User: I'm looking at a nanobody docked on a bacterial histidine kinase from an unclassified Mesorhizobium, possibly just one domain of it. The site is a chemical mixture: helices that present greasy side chains, with several acidic residues set among them. A binder has to fill the greasy parts and still satisfy the charges. Here are the sequences, numbered sequentially along each chain, so the nanobody numbers follow no antibody scheme.

Target: MFNLWERTAADALMLADTIRDLASMPIESEDDAESIGRALQNAAAAVSAKGATLIRLIDHPAMKRSVVPFGRRGVGEIS

Starting nanobody: DVQLQASGGGSVQAGGSLRLSCVASQNLSSNALMGWYRQVPGSQRERVALIIKDKTNYAGSVEGRFTISRDNAKNSIYLQMNNLKPEDSAVYYCRAFDGGVYWGQGTQVTVSS

Predicted starting complex, target first:
């Protein structure tokens, strides 16, 4: 379970490096802007997918079986 | 899943040349970002050269001596390394981004005085 979160975060870090490298490319023409821009869009989509994966892992089946309201401390309750 | 195979490393005297090759296991898009990185033990991996289509970027320490190129028909990139210096000694890694990030295994370059 925790390894999946760590793996997803590591993948996102590797994509951040890719975005930095793309941003370092010189843009001297409309063709450069198109190719670098499309690659940046591709990287952004990949990052978004990793973010969605992190959020989906909150709802992992094992975690969903334990879904109860956040408890209040009180007589007869276990917190 | 794309696998990258780097080759061409070796030992050479200062002033010499080497050519590194990196072959992808499947076609990469024309907009794939590809490049070479190097690492000396105890240091962080540093960018050496990048290529996307016909646009390139080089680290200042290698500009004018190294040339990155891409052959789409062979799913390959190359690094021509001329006028090699002892400070160029490192493990060289190729990398590609095409929807995902892929790394090759390192190939050792050793430059003797």
């Amino acid at each position: 379970m925790f390894n999946l979160w760590e793996r997803t975060a590591a993948d996102a870090l590797m994509l951040a490096d890719t975005i930095r490298d793309l941003a370092s490319m010189p843009i001297e023409s409309e063709d450069d802007a198109e190719s670098i821009g499309r690659a940046l869009q591709n990287a952004a989509a990949a990052v978004s997918a990793k973010g969605a994966t992190l959020i989906r892992l909150i709802d992992h089946p094992a975690m969903k079986r334990s879904v109860v309201p956040f408890g209040r401390r009180g007589v007869g309750e276990i917190s | 899943d794309v696998q990258l195979q780097a080759s061409g490393g070796g030992s050479v005297q200062a002033g010499g040349s080497l050519r590194l090759s990196c072959v992808a296991s499947q076609n990469l898009s024309s907009n794939a970002l590809m490049g070479w990185y190097r690492q000396v033990p105890g240091s962080q991996r540093e960018r050496v050269a990048l290529i996307i289509k016909d646009k390139t970027n080089y680290a200042g320490s290698v500009e004018g001596r190294f040339t990155i190129s891409r052959d789409n028909a062979k799913n390959s990139i190359y690094l021509q390394m001329n006028n090699l210096k002892p400070e160029d000694s490192a493990v060289y890694y190729c990398r590609a981004f095409d929807g995902g990030v892929y790394w090759g295994q390192g190939t050792q370059v050793t430059v003797s005085s």

Expert: The effects on binding discussed here are estimates from modeled structures, and no experiment has tested them. In the starting model, the binder's Phe97 and Val101 in CDR3, Leu33 in CDR1, and Leu50 and Ile52 in CDR2 cover greasy parts of the target. Arg95 in CDR3 and Lys55 in CDR2 meet its acids. Each variant is compared with the incumbent, the best design so far.

User: Start in CDR3. Choose one label for arginine 95 to glutamate: beneficial, detrimental, or neutral. The arginine hydrogen-bonds to the target's Thr18 and to the backbone of its Met14, and forms a salt bridge with its Asp21.

Expert: Detrimental, by prediction, so the incumbent stays. Glu95 keeps only packing against the target's Met14, and the whole pose shifts. The binder's Tyr37 and Arg47 also lose their hydrogen bonds to the target's Asp21 and Ser24. The likely reason is charge: an acid replaces a base beside an acidic residue.

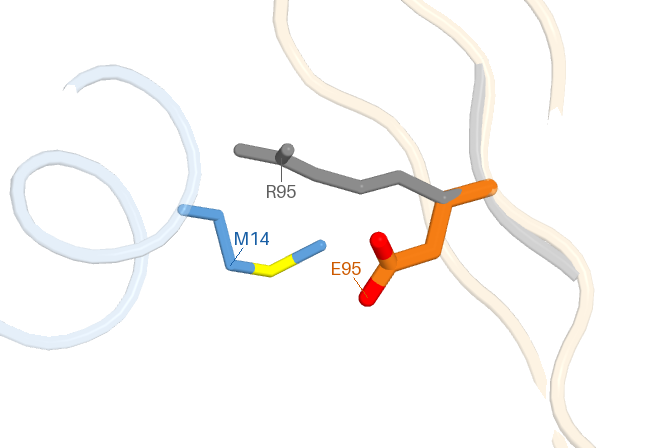
Binder arginine 95 to glutamate, with the old side chain in gray, the new one in orange and the target's Met14 in blue. The close-ups each come from a single predicted structure, whose polar contacts are dashed; some don't hold up in repeat predictions, and the text doesn't count them.

User: Suppose isoleucine 52 to leucine and arginine 95 to asparagine were introduced together. What would happen to binding? Ile52, in CDR2, packs on the target's Met25 and Ile36; Arg95 has the contacts you just described.

Expert: It would probably weaken, and the incumbent is kept. The model finds no dependable placement for either new side chain, so there are no new contacts to interpret. Asparagine has no charge to offer the target's Asp21, which may contribute, but the pair can't be separated.

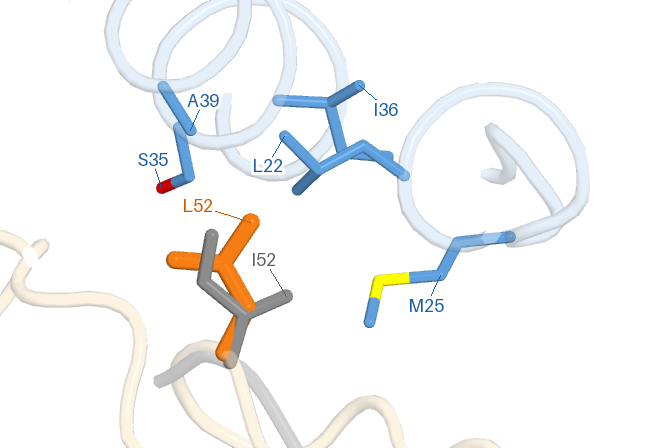
Binder isoleucine 52 to leucine, shown with the target's Leu22, Met25, Ser35, Ile36 and Ala39.

User: Should I expect asparagine 57 to threonine plus aspartate 98 to tyrosine to boost binding? Asn57, in CDR2, hydrogen-bonds to the backbone of the target's Ser24 and packs on its Met25. Asp98, in CDR3, has no steady contact.

Expert: No, the models point to a decline, and the incumbent stands. Thr57 still packs on the target's Met25 but loses the hydrogen bond to Ser24, and Tyr98 finds no steady partner. The lost polar contact is a plausible cause, though the variant doesn't isolate it.

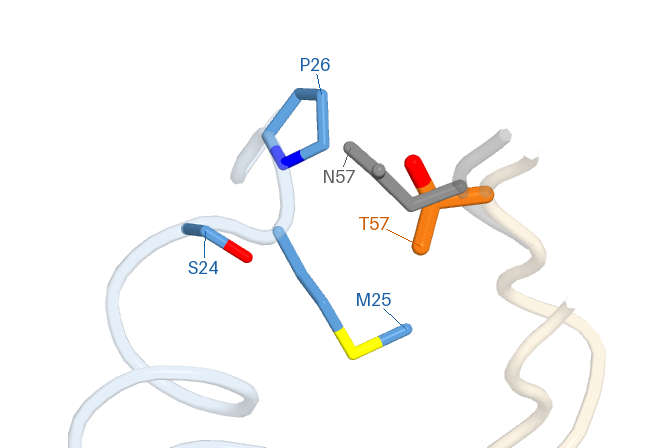
Binder asparagine 57 to threonine, shown with the target's Ser24, Met25 and Pro26.

User: Choose one label for leucine 50 to isoleucine with arginine 95 to glutamate. Leu50, in CDR2, packs on the target's Asp21 and Met25, and Arg95 still holds its original contacts.

Expert: Detrimental, as computed; the incumbent is unchanged. Ile50 keeps both of leucine's contacts. Glu95 packs on the target's Met14 and hydrogen-bonds to its Thr18, but the salt bridge to Asp21 is gone. Glutamate 95 was also predicted to hurt by itself, so the charge reversal is the likelier culprit, while isoleucine's own effect stays unknown.

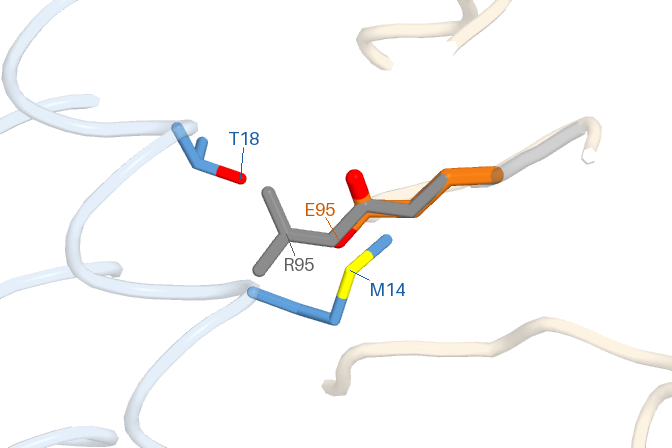
Binder arginine 95 to glutamate in the variant that also carries isoleucine 50, shown with the target's Met14 and Thr18.

User: Suppose leucine 33 to valine were introduced. What would happen to binding? Leu33 sits in CDR1 and packs on the target's Leu22.

Expert: It would be expected to weaken, so leucine stays in the incumbent. Val33 still reaches the target's Leu22, but contacts elsewhere disappear: Arg47 and Asn57 lose their hydrogen bonds at the target's Ser24, and Ile52 no longer packs on Ile36. Valine is smaller, so it may fill this greasy spot less well.

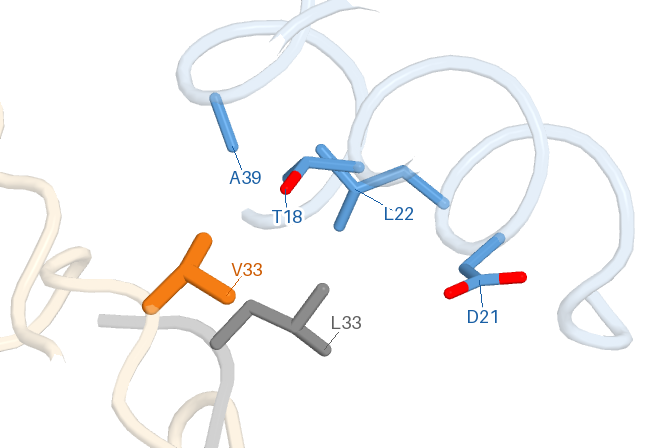
Binder leucine 33 to valine, shown with the target's Thr18, Asp21, Leu22 and Ala39.

User: Should I expect lysine 53 to arginine plus lysine 55 to arginine to boost binding? Both are in CDR2. Lys53 packs on the target's Ser35; Lys55 packs on its Met25 and Pro26 and forms salt bridges with its Glu28 and Asp32.

Expert: Yes, a boost is predicted, and both arginines carry forward into a new incumbent. Arg53 now forms salt bridges with the target's Asp31 and Glu34 as well as packing on Asp31 and Ser35. Arg55 keeps lysine's salt bridges and packs more broadly, adding Glu28 and Asp32. Arginine's larger charged group probably suits this cluster of acids, though the two substitutions share the credit.

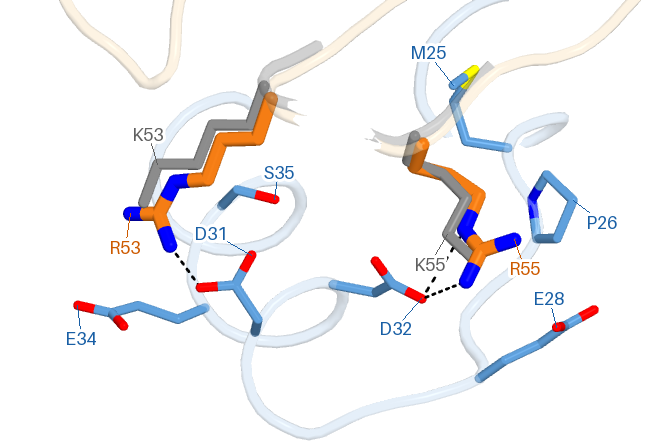
Binder lysine 53 to arginine and lysine 55 to arginine, shown with the target's Met25, Pro26, Glu28, Asp31, Asp32, Glu34 and Ser35.

User: Now choose one label for isoleucine 52 to asparagine with asparagine 57 to histidine. In this incumbent, Ile52 packs on the target's Ser35 and Ile36. Asn57 hydrogen-bonds to both the side chain and backbone of Ser24 and packs on Met25 and Pro26.

Expert: Detrimental, and by a large predicted margin; the incumbent holds. Neither new residue can be placed reliably. Asparagine 52 puts a polar group where a greasy one met the target's Ile36, a likely mismatch, but histidine 57 could share the blame.

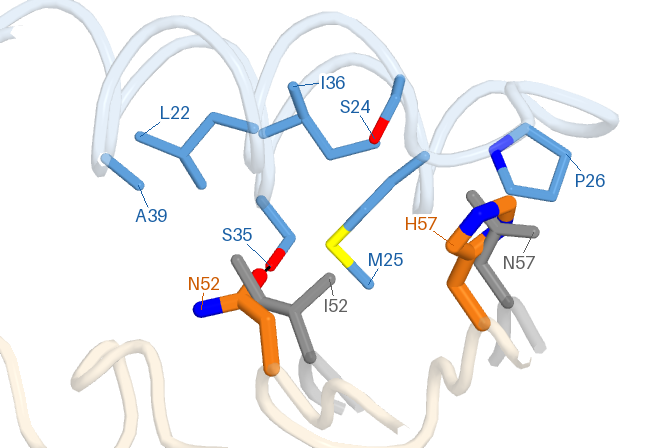
Binder isoleucine 52 to asparagine and asparagine 57 to histidine, shown with the target's Leu22, Ser24, Met25, Pro26, Ser35, Ile36 and Ala39.

User: Suppose arginine 95 to lysine were introduced. What would happen to binding? The arginine still has its hydrogen bonds to the target's Thr18 and the Met14 backbone, and its salt bridge with Asp21.

Expert: It would likely improve, according to the models, and Lys95 joins the two CDR2 arginines in the incumbent. Lysine keeps the Thr18 hydrogen bond and the Asp21 salt bridge but gives up the one to Met14. Keeping the positive charge fits the acidic neighbor; why lysine should beat arginine, the contacts don't show.

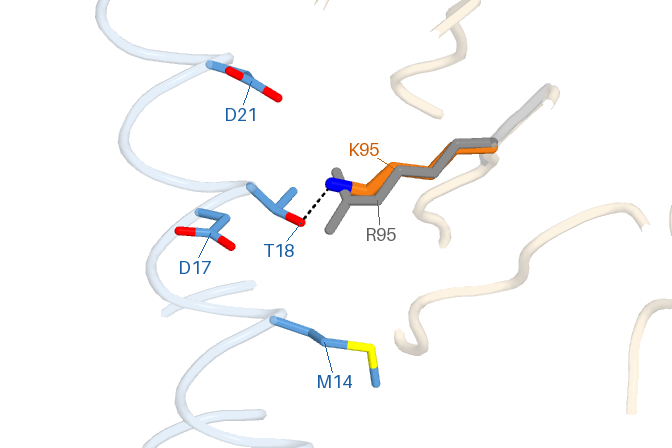
Binder arginine 95 to lysine, shown with the target's Met14, Asp17, Thr18 and Asp21.

User: Should I expect arginine 53 to histidine plus phenylalanine 97 to asparagine to boost binding? Arg53 has its salt bridges to the target's Asp31 and Glu34 and packs on Asp31 and Ser35. Phe97, in CDR3, packs on Leu15, Thr18, Asn42 and Ala43.

Expert: No, expect a steep decline in predicted binding, with the incumbent retained. The model can't settle either new side chain. Asparagine 97 swaps a large aromatic ring for a small polar group, and histidine 53 is a weaker base than arginine. Either could hurt, and this variant can't divide the damage.

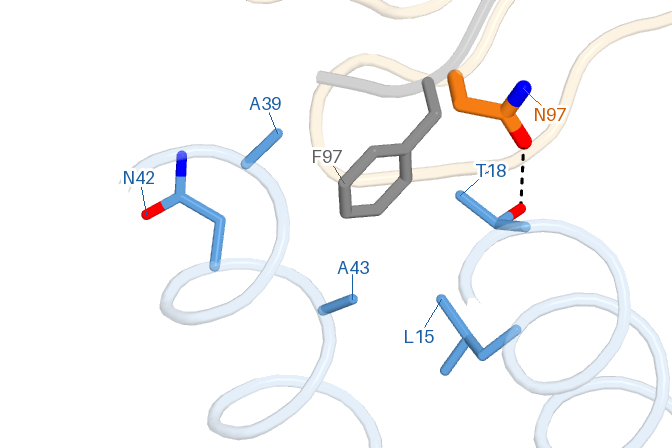
Binder phenylalanine 97 to asparagine, shown with the target's Leu15, Thr18, Ala39, Asn42 and Ala43.

User: Choose one label for asparagine 57 to tyrosine with valine 101 to isoleucine. Asn57 has its two hydrogen bonds at the target's Ser24 and packs on Met25 and Pro26. Val101, in CDR3, packs on Met14 and Leu15.

Expert: Detrimental, on the modelled evidence, so neither is adopted. Ile101 preserves valine's contacts. Tyr57 keeps only the target's Met25, losing both hydrogen bonds to Ser24 and the packing on Pro26. That loss is the more visible explanation, but isoleucine isn't cleared by it.

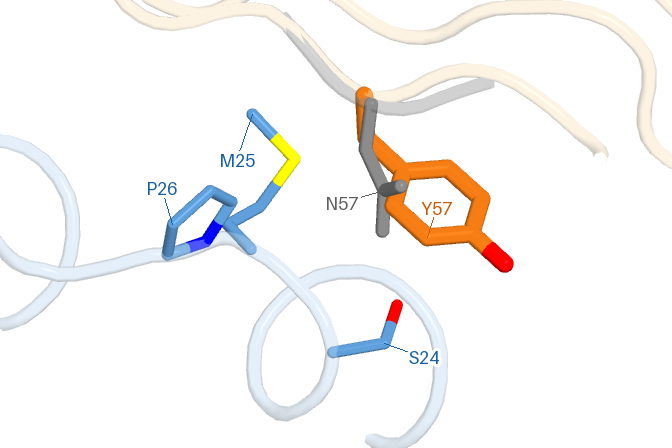
Binder asparagine 57 to tyrosine, shown with the target's Ser24, Met25 and Pro26.

User: Suppose asparagine 31 to glycine and leucine 33 to asparagine were introduced, both in CDR1. What would happen to binding? Asn31 packs on the target's Ser35 and Arg38, and Leu33 on its Leu22.

Expert: It would probably weaken badly, and the incumbent remains. Neither position has a trustworthy placement in the model. Glycine removes a side chain, while asparagine 33 sets a polar group against the target's greasy Leu22. Both are plausible faults, and they can't be told apart here.

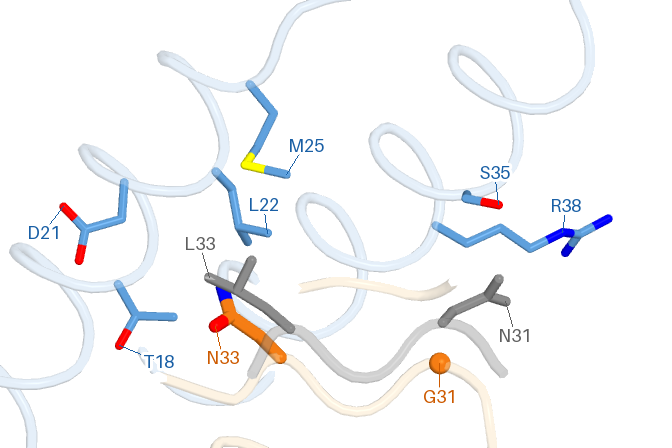
Binder asparagine 31 to glycine and leucine 33 to asparagine, shown with the target's Thr18, Asp21, Leu22, Met25, Ser35 and Arg38.

User: Should I expect asparagine 31 to isoleucine plus glycine 99 to glutamine to boost binding? Asn31 packs on the target's Ser35 and Arg38; Gly99, in CDR3, only grazes Ala46.

Expert: No, expect essentially no change in the prediction, so the incumbent is kept as it is. Ile31 makes the same two contacts as asparagine, and Gln99 merely brushes the target's Asn42 along with Ala46. Little is gained or lost at the interface, which fits the flat result.

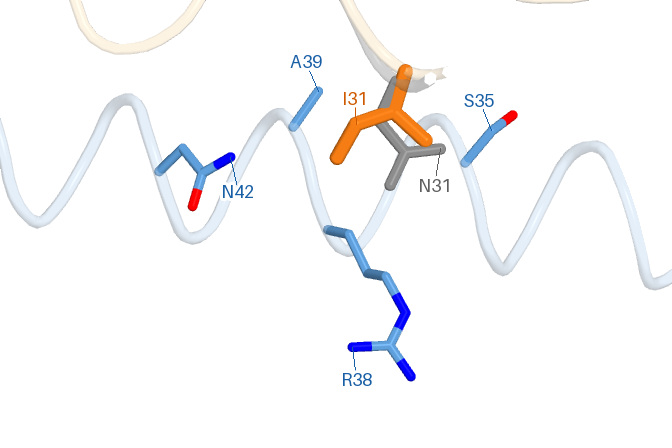
Binder asparagine 31 to isoleucine, shown with the target's Ser35, Arg38, Ala39 and Asn42.

User: Choose one label for isoleucine 52 to leucine with phenylalanine 97 to tryptophan. Ile52 packs on the target's Ser35 and Ile36; Phe97 packs on Leu15, Thr18, Asn42 and Ala43.

Expert: Detrimental, with a large predicted loss; the incumbent survives. Trp97 keeps all four of phenylalanine's contacts, but Leu52 touches its neighbors only lightly. Arg53 loses its salt bridges to the target's Asp31 and Glu34, gaining just a hydrogen bond to Ser35. Those lost charge pairs may explain much of the drop, though which substitution causes them is unclear.

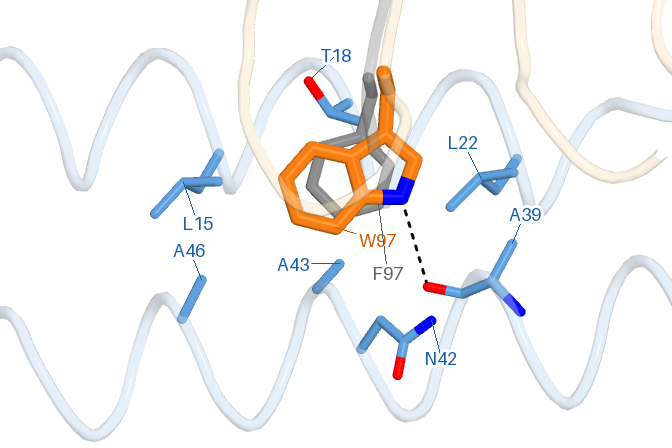
Binder phenylalanine 97 to tryptophan, shown with the target's Leu15, Thr18, Leu22, Ala39, Asn42, Ala43 and Ala46.

User: Suppose leucine 50 to glutamate were introduced. What would happen to binding? The leucine packs on the target's Asp21 and Met25.

Expert: It would be predicted to weaken, so Leu50 stays. Glu50 remains against the target's Asp21 but no longer packs on Met25, and Arg47 loses its hydrogen bond to Ser24. Two like charges now sit close together, which probably costs binding.

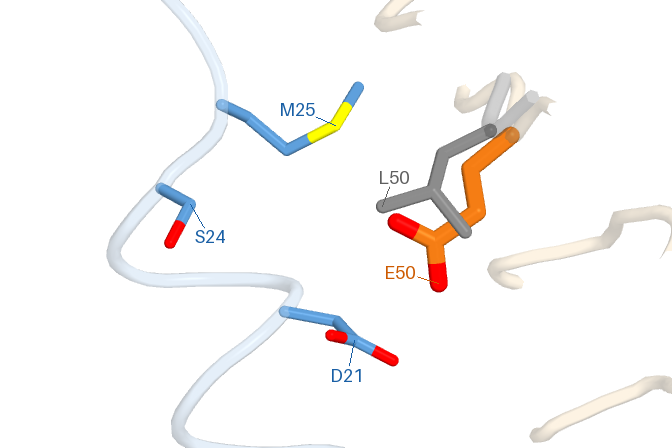
Binder leucine 50 to glutamate, shown with the target's Asp21, Ser24 and Met25.

User: Should I expect lysine 95 to isoleucine plus valine 101 to glycine to boost binding? Lys95 hydrogen-bonds to the target's Thr18 and pairs with Asp21, while Val101 packs on Met14 and Leu15.

Expert: No, a severe decline is expected, and the incumbent is untouched. The model offers no reliable position for either replacement. Isoleucine lacks the charge to pair with the target's Asp21, and glycine lacks a side chain to cover Met14 and Leu15. The two losses can't be weighed separately.

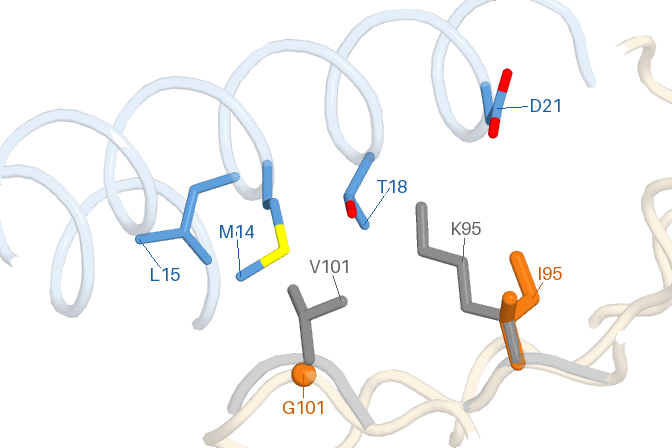
Binder lysine 95 to isoleucine and valine 101 to glycine, laid onto the earlier design's pose and shown with the target's Met14, Leu15, Thr18 and Asp21.

User: Choose one label for leucine 33 to phenylalanine with aspartate 54 to serine. Leu33 packs on the target's Leu22. Asp54, in CDR2, has no steady contact in this incumbent, though in the starting model it lay near the like-charged Asp32.

Expert: Beneficial, by prediction, and both substitutions enter the new incumbent. Phe33 packs on the target's Thr18, Asp21, Leu22 and Met25, while Ser54 just grazes Asp31. Asn31 also gains a hydrogen bond to the backbone of Ser35. The larger aromatic ring probably covers more of the greasy surface, and removing a negative charge near acids may help too; the pair shares the credit.

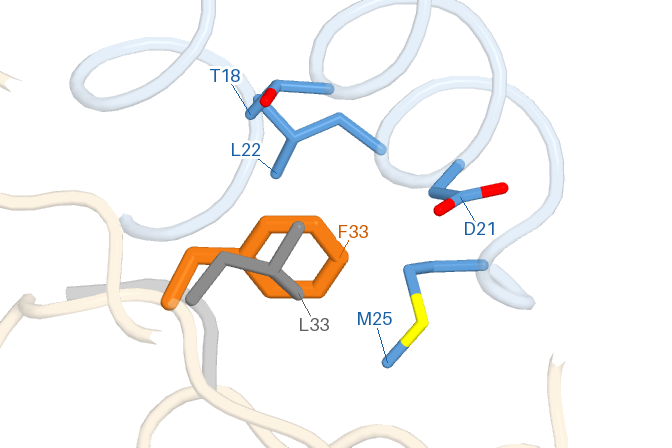
Binder leucine 33 to phenylalanine, shown with the target's Thr18, Asp21, Leu22 and Met25.

User: Suppose isoleucine 51 to valine and valine 101 to tryptophan were introduced. What would happen to binding? Ile51, in CDR2, lightly touches the target's Met25, and Val101 packs on Met14 and Leu15.

Expert: It would likely weaken greatly in the modelled ranking, so the incumbent continues. Val51 and Trp101 keep the old contacts, but Asn31 loses both its packing and its hydrogen bond at the target's Ser35. Tryptophan's bulk may disturb the fit, but the contacts alone don't account for so large a drop.

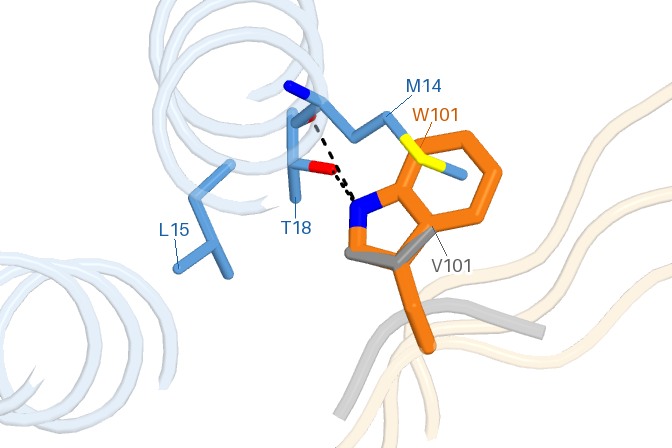
Binder valine 101 to tryptophan, shown with the target's Met14, Leu15 and Thr18.

User: Should I expect arginine 53 to tyrosine plus arginine 55 to glutamine to boost binding? Arg53 forms salt bridges with the target's Asp31 and Glu34 and packs on Ser35, though it lies near the like-charged Arg38. Arg55 pairs with Glu28 and Asp32 and packs on both, and on Met25 and Pro26.

Expert: No, a large decline is predicted, and the incumbent keeps both arginines. Tyr53 retains only the packing on the target's Ser35. Gln55 hydrogen-bonds to Asp32 and to the backbone of Pro26, but every salt bridge from these two positions is gone. Losing two positive charges among acids is the likely reason.

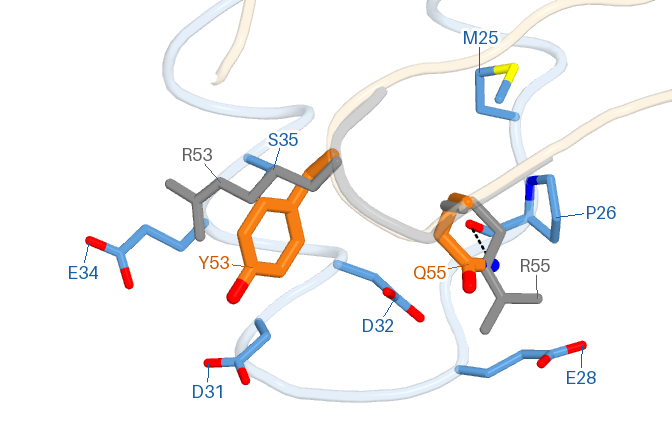
Binder arginine 53 to tyrosine and arginine 55 to glutamine, shown with the target's Met25, Pro26, Glu28, Asp31, Asp32, Glu34 and Ser35.

User: Which design ends up on top, and what does this target want from a binder?

Expert: The overall best is the last incumbent. It differs from the start by leucine 33 to phenylalanine, lysine 53 to arginine, aspartate 54 to serine, lysine 55 to arginine, and arginine 95 to lysine, and its predicted improvement over the start is large.

Final nanobody: DVQLQASGGGSVQAGGSLRLSCVASQNLSSNAFMGWYRQVPGSQRERVALIIRSRTNYAGSVEGRFTISRDNAKNSIYLQMNNLKPEDSAVYYCKAFDGGVYWGQGTQVTVSS

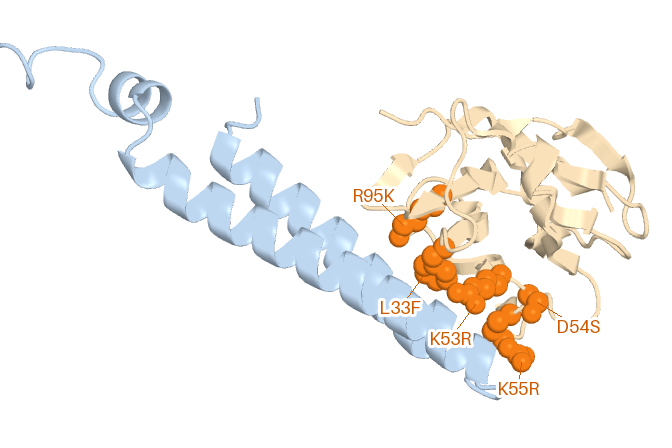
The whole final complex, with the target in pale blue, the binder in pale orange, and the side chains that differ from the start as orange spheres.

User: And the general lessons?

Expert: The predictions favor positive charge in CDR2 facing the target's acids: arginine at 53 for Asp31 and Glu34, and at 55 for Glu28 and Asp32. Position 95 also favors a base, lysine over arginine, near Thr18 and Asp21. The final model confidently shows only its Thr18 hydrogen bond, so the Asp21 pairing is less certain. Glutamate is disfavored at 95 and at 50, where leucine serves better.

Position 33 favors a greasy side chain that fills space: valine looks too small, and phenylalanine did well alongside serine 54. Phe97 covers Leu15, Thr18, Asn42 and Ala43, Ile52 meets Ser35 and Ile36, and Val101 covers Met14 and Leu15. Keeping all three is the safer choice, although their replacements were tried only in pairs. Asn57 is worth keeping for its hydrogen bonds at Ser24; threonine, histidine and tyrosine all appeared in weaker variants, again with partners. Position 31 seems more tolerant, since isoleucine there came with no predicted change.

In short, the predictions favor bases toward the acids and well-fitted greasy side chains toward the greasy patches. They advise against adding acids near Asp21, stripping charge from 53 and 55 together, or assuming that a bigger ring helps everywhere.